The target is the copper chaperone PCu(A)C from Acidisphaera.

Target sequence: MTVRPRFRQVRGRAARALFATGAAALIGTAALAAEPGLTVTDGWLRVIIAGRPAAGYFTVRNDGATPRVLNGARSPACGSLMLHRSTEAGGQERMEMVATATVPAHGTLRFTPGDYHLMCMQPTAAVRPGAKVPVTLTFADGGTVSGNFMVRGAKGQ

Starting nanobody binder, numbered sequentially along the chain: QVQLQESGGGLVQAGGSLRLSCTYSGQIKSRYPMGWFRQAPGKERETVATISSSGSSTQYADAVKGRFTISRDNAKDTVYLEMNSLKPEDTAVYYCASWYLGPGDDLYENWGQGTQVTVSS

Here is the predicted structure of the unmutated complex.
């Protein structure tokens, strides 16, 4: 019986190097961060007194053809993160919890001081001026969009 | 100043029911949104249910949807949590809280002392 030659230099060296450019995987993670047609921008949290609730603000844009209904938010930096709207009654500003806020088709919704805001209750130590905290917005249709919110102090610092 | 006091906790078998009450006092008490929160041993405090100042809007954690109901009676200065189909995982100290907008647009929260709920298997 003749001896078998050792020609099994099976080497997928080159093929491995191409897919080791797992750059596609890294790019893929960024591409899955947002619901198609929704973007969140200008996100920030306002902290006036450390350890007390923080207010959250942002703009969300809906490039889609149907209205989208924002119905919640979450962050690991908040024990609870809830939608509110401020109003004035009897010479005092008061806030109300709201269940939803609508982002018009081809439009925007702004959460701004004196109007809509997120309320971050029981903020963690991560909620400090100069830090960034992740916030995820949730929609009635099951969609989500996330952004990093900049934490600012009483004077916007 | 708002004061909050929980009651109605106790020991109950799995599948059982409890009703928690939270009475509140102080000025402008019916203008505050309120909620129930819980903290199990070794875990962070979490939201259970929230209710708007008028009672017209409510929200629930996914873990309690369909089993728990939050309500309020502003004439009695009381918020309730009706807990049905209780599970051992519902074992925690339950806290009532309110929150409001104070001077200078500062946000405040007030907490009760908590009431223990223990669900045995």
């Amino acid at each position: 019986m003749t001896v078998r030659p050792r020609f099994r230099q099976v080497r997928g060296r080159a093929a491995r190097a191409l897919f080791a450019t797992g750059a596609a995987a890294l790019i893929g993670t960024a591409a899955l961060a947002a619901e198609p047609g929704l973007t969140v921008t200008d996100g920030w949290l306002r902290v006036i007194i450390a350890g007390r609730p923080a207010a959250g603000y942002f703009t969300v844009r809906n490039d889609g053809a149907t209205p989208r209904v924002l119905n919640g938010a979450r962050s690991p930096a908040c024990g609870s993160l809830m939608l509110h709207r401020s109003t004035e009654a009897g010479g005092q500003e008061r806030m109300e919890m709201v269940a939803t806020a609508t982002v018009p088709a081809h439009g925007t919704l702004r959460f701004t001081p004196g109007d809509y805001h997120l309320m971050c209750m029981q903020p963690t130590a991560a909620v400090r001026p100069g830090a960034k905290v992740p916030v995820t917005l949730t929609f009635a249709d099951g969609g989500t969009v996330s952004g990093n919110f900049m934490v600012r102090g009483a004077k916007g610092q | 100043q708002v004061q909050l006091q929980e009651s109605g906790g106790g020991l109950v078998q799995a599948g059982g029911s409890l009703r928690l009450s939270c009475t509140y006092s102080g000025q402008i008490k019916s203008r505050y949104p309120m909620g129930w929160f819980r903290q199990a041993p070794g875990k962070e405090r979490e939201t259970v249910a929230t209710i708007s100042s008028s009672g017209s809007s409510t929200q629930y954690a996914d873990a309690v949807k369909g089993r728990f109901t939050i309500s309020r009676d502003n004439a009695k200065d009381t918020v309730y949590l009706e807990m049905n189909s209780l599970k051992p995982e519902d074992t925690a100290v339950y806290y009532c809280a309110s929150w409001y907008l104070g001077p200078g647009d500062d946000l405040y929260e007030n907490w009760g002392q908590g009431t223990q709920v223990t669900v045995s298997s």

All structures and binding effects here are predicted rather than measured, and may be mistaken.

What does the binder substitution p.Tyr108Pro do in CDR3?

Result: The variant is far less likely to bind than the starting design, by the model. Tyr108 lies against target Arg52 and hydrogen-bonds to it; with proline, no reliable binding arrangement emerges. Proline lacks a polar side chain and restricts the backbone, either of which could explain the loss.

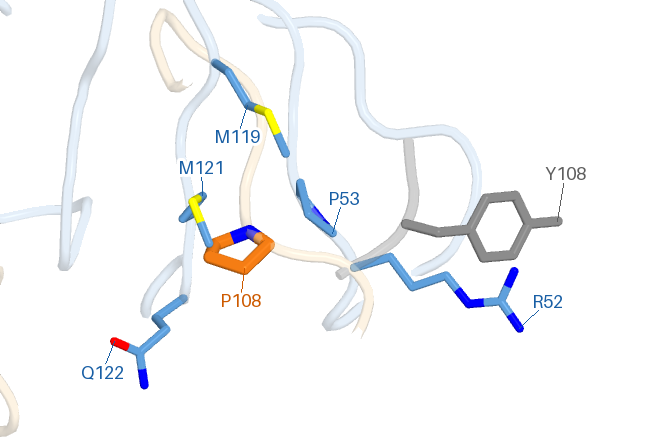
Binder p.Tyr108Pro is overlaid on the earlier pose, with the old side chain gray, the new one orange, and target residues including Arg52 and Pro53 blue. Here and below, any dashes link polar atoms that lie close in one sampled model; the text goes by what most predictions agree on, which may be fewer bonds.

How does the starting design respond to p.Ser52Arg and p.Ser53Ala in CDR2, with p.Leu107Ile in CDR3?

Result: Predicted binding becomes much less likely, and the model cannot place the binder with confidence. Alanine removes the hydroxyl through which Ser53 can bond to target Glu96, while isoleucine reshapes a side chain resting on target Pro53, Ala55, Met95 and Met119. Either change, or the bulky arginine, could be responsible.

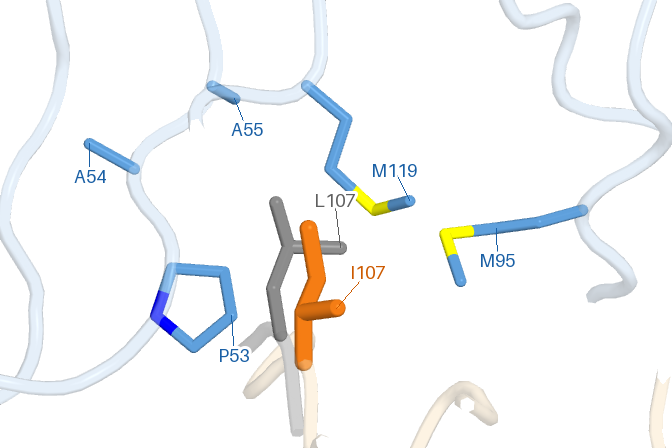
Binder p.Leu107Ile appears beside target Pro53, Ala55, Met95 and Met119.

What follows from p.Ser52Ile and p.Thr58Trp in CDR2, together with p.Tyr108Ile?

Result: The model rates this variant far less likely to bind. Originally, Ser52 only grazes target Glu96 and Met97, and Thr58 makes no consistent contact. Added bulk there, or losing Tyr108's hydrogen bond to target Arg52, may matter, but the new structure is too uncertain to tell.

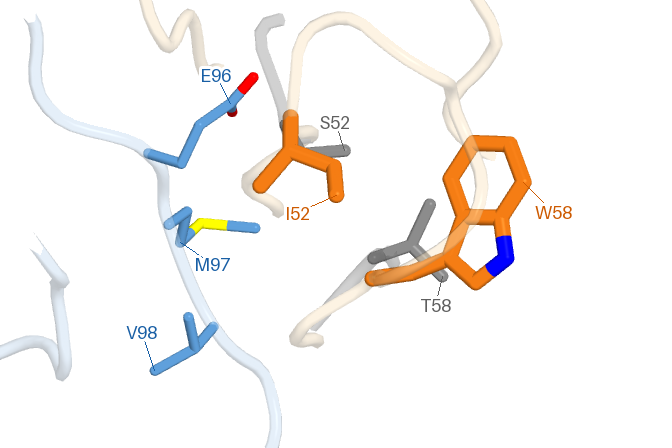
Binder p.Ser52Ile and p.Thr58Trp are overlaid on the earlier pose near target Glu96, Met97 and Val98.

How do the CDR3 substitutions p.Tyr100Phe, p.Tyr108His and p.Glu109Phe fare?

Result: Binding is less likely, by the model. In the starting design, Tyr100 brushes target Met95, Tyr108 engages target Arg52, and Glu109 rests on target Pro53 and Met121. The variant has no dependable placement, so contacts cannot explain the decline.

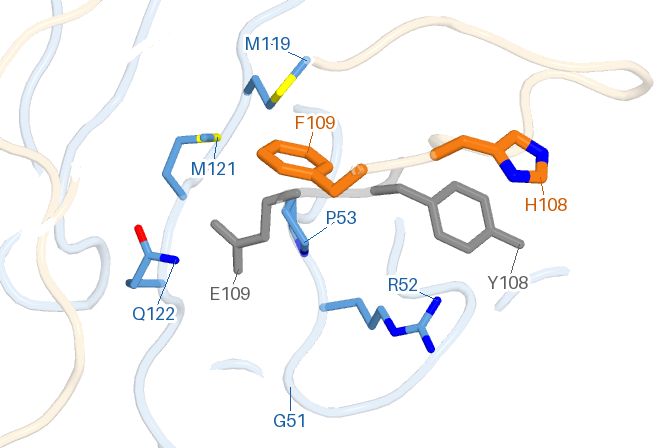
Binder p.Glu109Phe and p.Tyr108His are shown with target Arg52, Pro53 and Met121.

What happens with p.Ser53His in CDR2 and p.Leu101Arg and p.Leu107Asp in CDR3?

Result: The predicted chance of binding drops sharply, and the binder's position becomes uncertain. Arginine might seem suited to Leu101's neighbour, target Glu93, but aspartate brings a charge to Leu107's nonpolar surroundings, and histidine may disturb Ser53's bonds to target Glu96. Burying that charge is a plausible, though unisolated, cause.

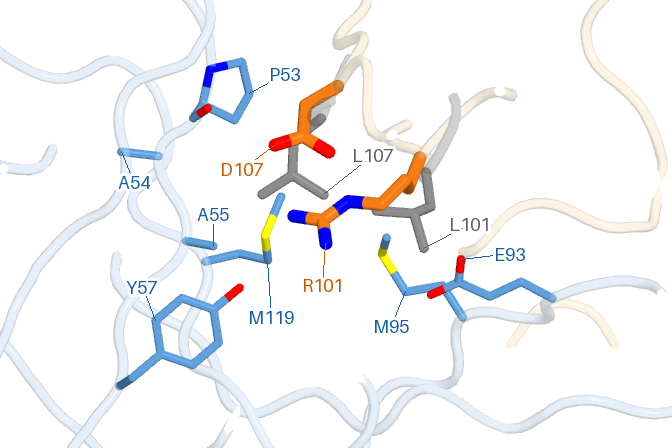
Binder p.Leu107Asp and p.Leu101Arg appear with target Pro53, Glu93, Met95 and Met119.

What is the effect of p.Glu109Thr alone?

Result: The variant is about as likely to bind, by the model, so the starting design remains the running best. Threonine only skims target Pro53 and Met121, where glutamate packs more closely. Neither that packing nor the negative charge appears essential.

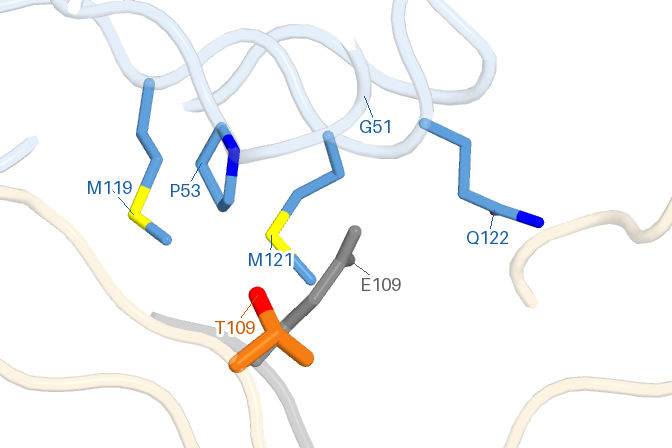
Binder p.Glu109Thr is drawn beside target Pro53 and Met121.

How does p.Trp99Phe in CDR3 compare?

Result: This single substitution makes modelled binding far less likely. Trp99 contacts target Met82, His84, Met95, Met119 and Met121 and hydrogen-bonds to that histidine, whereas the phenylalanine variant finds no convincing fit. The methionine-rich surface probably suits tryptophan's broader ring, which also supplies an NH donor that phenylalanine lacks.

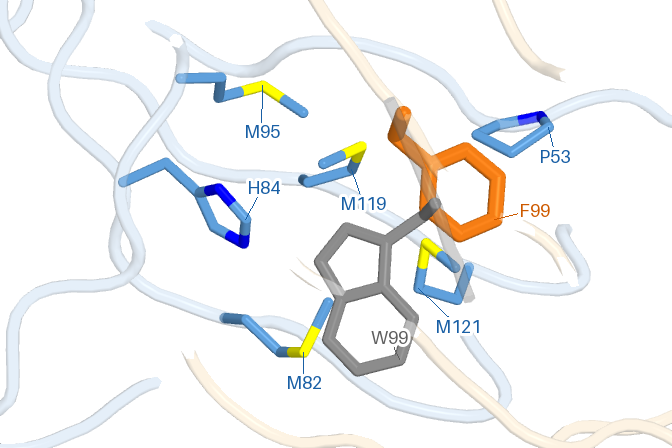
Binder p.Trp99Phe is shown among target Met82, His84, Met95, Met119 and Met121.

What does p.Thr50Val do in CDR2?

Result: The predicted likelihood of binding is essentially unchanged, and the substitution is not kept. Valine preserves the contact with target Met97 and adds target Met82, as suits a nonpolar side chain. Elsewhere, binder Asp106 loses its salt bridge to target Arg52, possibly offsetting any gain.

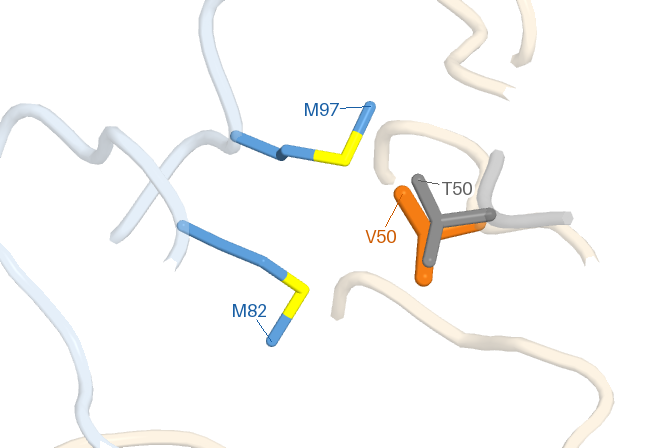
Binder p.Thr50Val appears with target Met82 and Met97.

What comes of p.Leu101Trp in CDR3?

Result: By the model, this variant is far more likely to bind, and it becomes the running best. Leucine rests against target Glu93; tryptophan spreads across target Glu93, Arg94, Met95 and His117 and hydrogen-bonds to target Ser86. A broad ring with a polar anchor probably explains the gain, which comes despite binder Trp99 losing contact with target Met95.

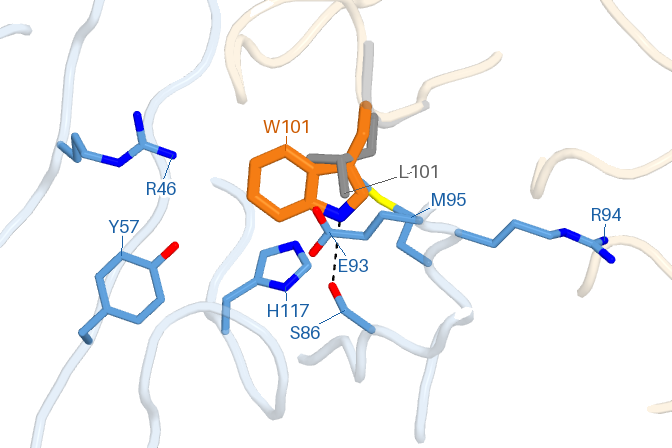
Binder p.Leu101Trp is drawn with target Ser86, Glu93, Arg94, Met95 and His117.

With Trp101 in place, what do p.Arg31Thr in CDR1, p.Ser57Thr in CDR2 and p.Glu109Asp in CDR3 do?

Result: Together they make predicted binding more likely, and all join the running best. Thr31 packs against target Arg94, replacing a backbone hydrogen bond. Thr57 reaches target Ala99, perhaps through its extra methyl group, where serine merely brushes target Met97. The shorter Asp109 keeps target Pro53 but gives up target Met121 and a hydrogen bond to the backbone of target Gln122. No single substitution can be credited.

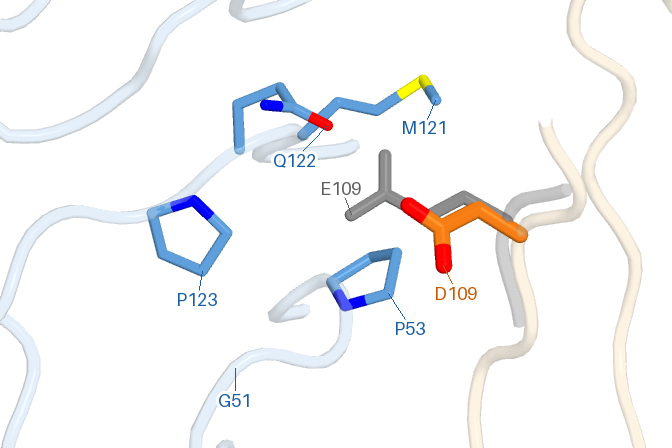
Binder p.Glu109Asp is shown near target Pro53, Met121 and Gln122.

How does this design respond to p.Thr57Ser, p.Trp101Phe and p.Asp109Ile?

Result: It becomes much less likely to bind, by the model, and yields no trustworthy complex. Phenylalanine cannot reproduce Trp101's hydrogen bond to target Ser86, and serine trims the side chain touching target Ala99. Both may contribute, as may the branched isoleucine near target Pro53.

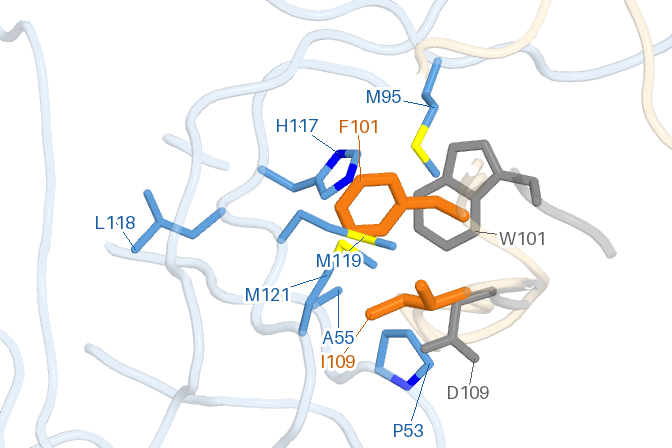
Binder p.Trp101Phe and p.Asp109Ile are overlaid on the earlier pose with target Pro53, Met95, His117 and Met121.

What happens when p.Ser52Gly accompanies p.Trp99Phe and p.Trp101Phe?

Result: Modelled binding is far less likely than for the running best. Phe99 retains target Met119 and Met121, and Phe101 retains target Met95 and His117, but the hydrogen bonds to target His84 and Ser86 disappear. Glycine also loses Ser52's packing against target Glu96. The effects are entangled, but suggest that smaller, purely nonpolar rings are poor replacements here.

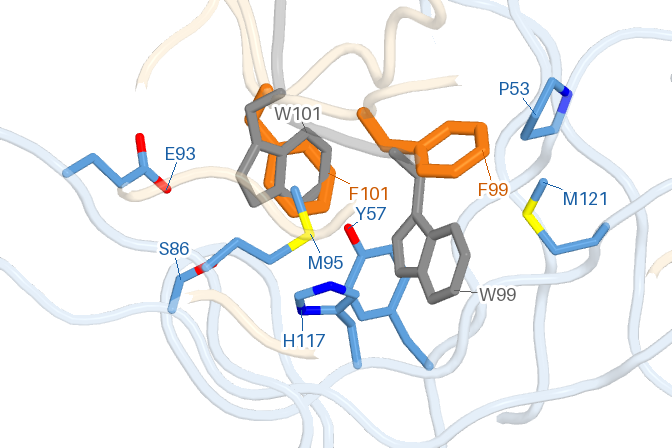
Binder p.Trp101Phe and p.Trp99Phe appear with target Ser86, Met95, His117 and Met121.

How do p.Leu107Ala, p.Tyr108Gln and p.Asp109Met fare in CDR3?

Result: The model finds the variant more likely to bind, making it the running best. Ala107 keeps target Met119 but releases target Pro53, Ala54 and Ala55. Gln108 still lies against target Arg52, and the flexible, nonpolar Met109 touches target Met121 as well as Pro53. Elsewhere, binder framework Arg45 gains a backbone hydrogen bond to target Gln122, while binder Trp99 loses packing against target Met82 and His84. The benefit may reflect this broader resettling.

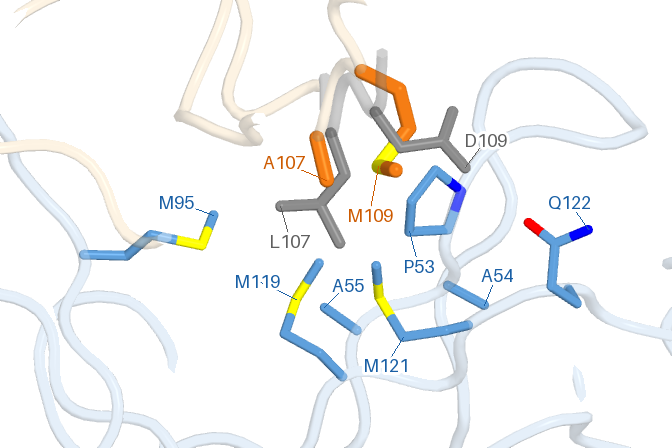
Binder p.Leu107Ala and p.Asp109Met are drawn with target Pro53, Ala55, Met119 and Met121.

What follows from adding p.Pro33Asp in CDR1, with p.Thr57Ser and p.Trp101Phe?

Result: The computed likelihood of binding falls steeply, leaving no reliable placement. In the running best, Pro33 and Thr57 both touch target Met97, which probably suits a charged neighbour poorly. Phenylalanine again removes the donor for target Ser86, so the cause cannot be singled out.

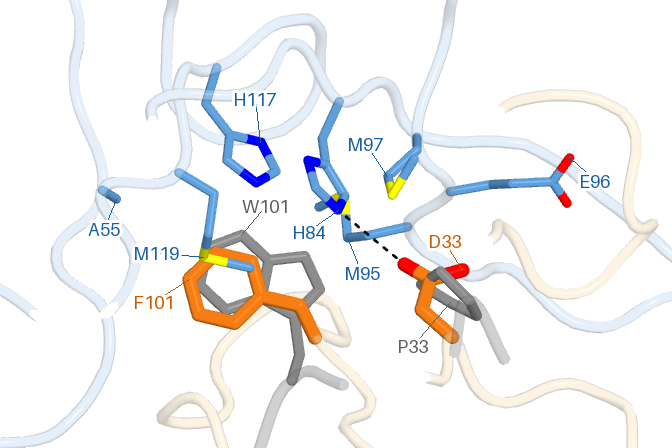
Binder p.Trp101Phe and p.Pro33Asp are shown with target Met95, Met97 and His117.

What does p.Trp101Gln do on its own?

Result: The variant is less likely to bind, by the model, and Trp101 stays. Glutamine preserves the hydrogen bond to target Ser86 and contact with target Met95, but loses target Ala55, Glu93, Arg94 and His117. Binder Phe37 also parts from target Met121. The hydrogen bond alone apparently cannot replace the ring's broad packing.

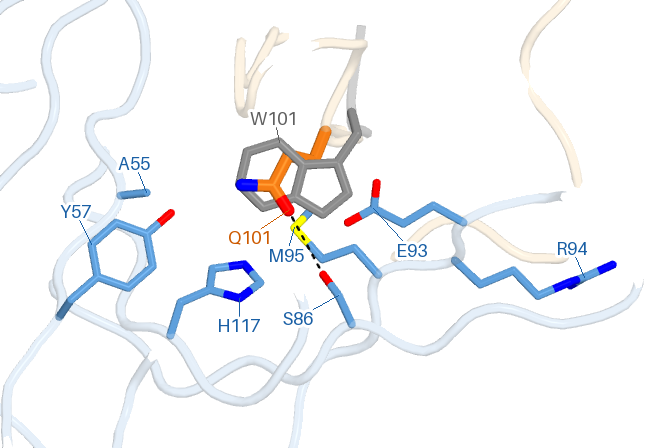
Binder p.Trp101Gln appears beside target Ser86, Glu93, Met95 and His117.

How does the running best respond to p.Ser52Tyr, p.Thr57Val and p.Tyr100His?

Result: Predicted binding becomes far less likely. Unlike serine, Tyr52 packs along target Glu96, Met97 and Val98 and bonds to the backbone of target Ala99. However, Val57 loses target Met97 and only grazes Ala99, and binder Gln108 leaves target Arg52. His100, like tyrosine, hardly reaches target Met95. The contacts do not clearly explain so large a drop.

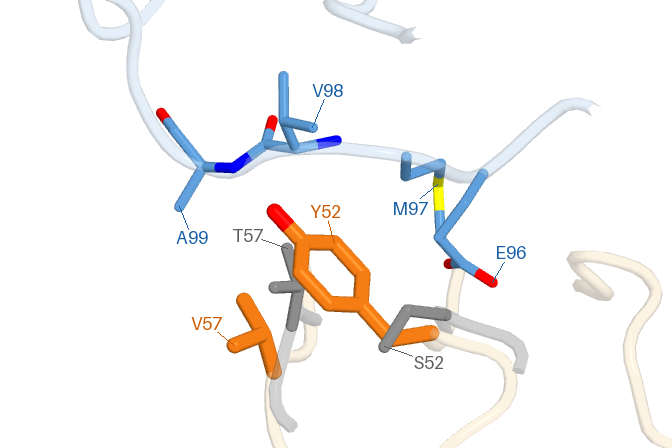
Binder p.Ser52Tyr and p.Thr57Val are drawn with target Glu96, Met97, Val98 and Ala99.

The best design overall carries p.Arg31Thr, p.Ser57Thr, p.Leu101Trp, p.Leu107Ala, p.Tyr108Gln and p.Glu109Met. By the model, it is far more likely to bind than the starting design, and its interface is predicted with confidence.

Final sequence: QVQLQESGGGLVQAGGSLRLSCTYSGQIKSTYPMGWFRQAPGKERETVATISSSGSTTQYADAVKGRFTISRDNAKDTVYLEMNSLKPEDTAVYYCASWYWGPGDDAQMNWGQGTQVTVSS

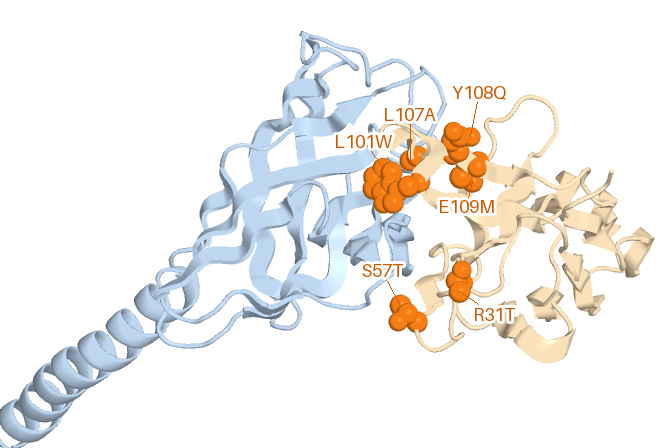
The final complex shows the target in pale blue and the binder in pale orange, with side chains that differ from the start as orange spheres.

The predictions favor a binder that covers this target's methionine-rich strands with large rings able to donate hydrogen bonds. Binder Trp99, bonding to target His84, and Trp101, bonding to target Ser86, have the clearest support from single substitutions.

Around them, the favored design sets uncharged binder Pro33, Thr50 and Thr57 against target Met97, and nonpolar binder Phe37 and Met109 against target Met121. Polar links join binder Thr47, Ser53 and Asp106 to target Ser80, Glu96 and Arg52 respectively, though none is tested alone. Binder position 109 accepts varied side chains, and a small Ala107 with a polar Gln108 works alongside Met109.

The predictions argue against shrinking either tryptophan or putting proline at binder position 108. More tentatively, since the evidence comes from combined substitutions, they disfavor bulk at binder position 52 and negative charge at binder positions 33 and 107, which face target methionines.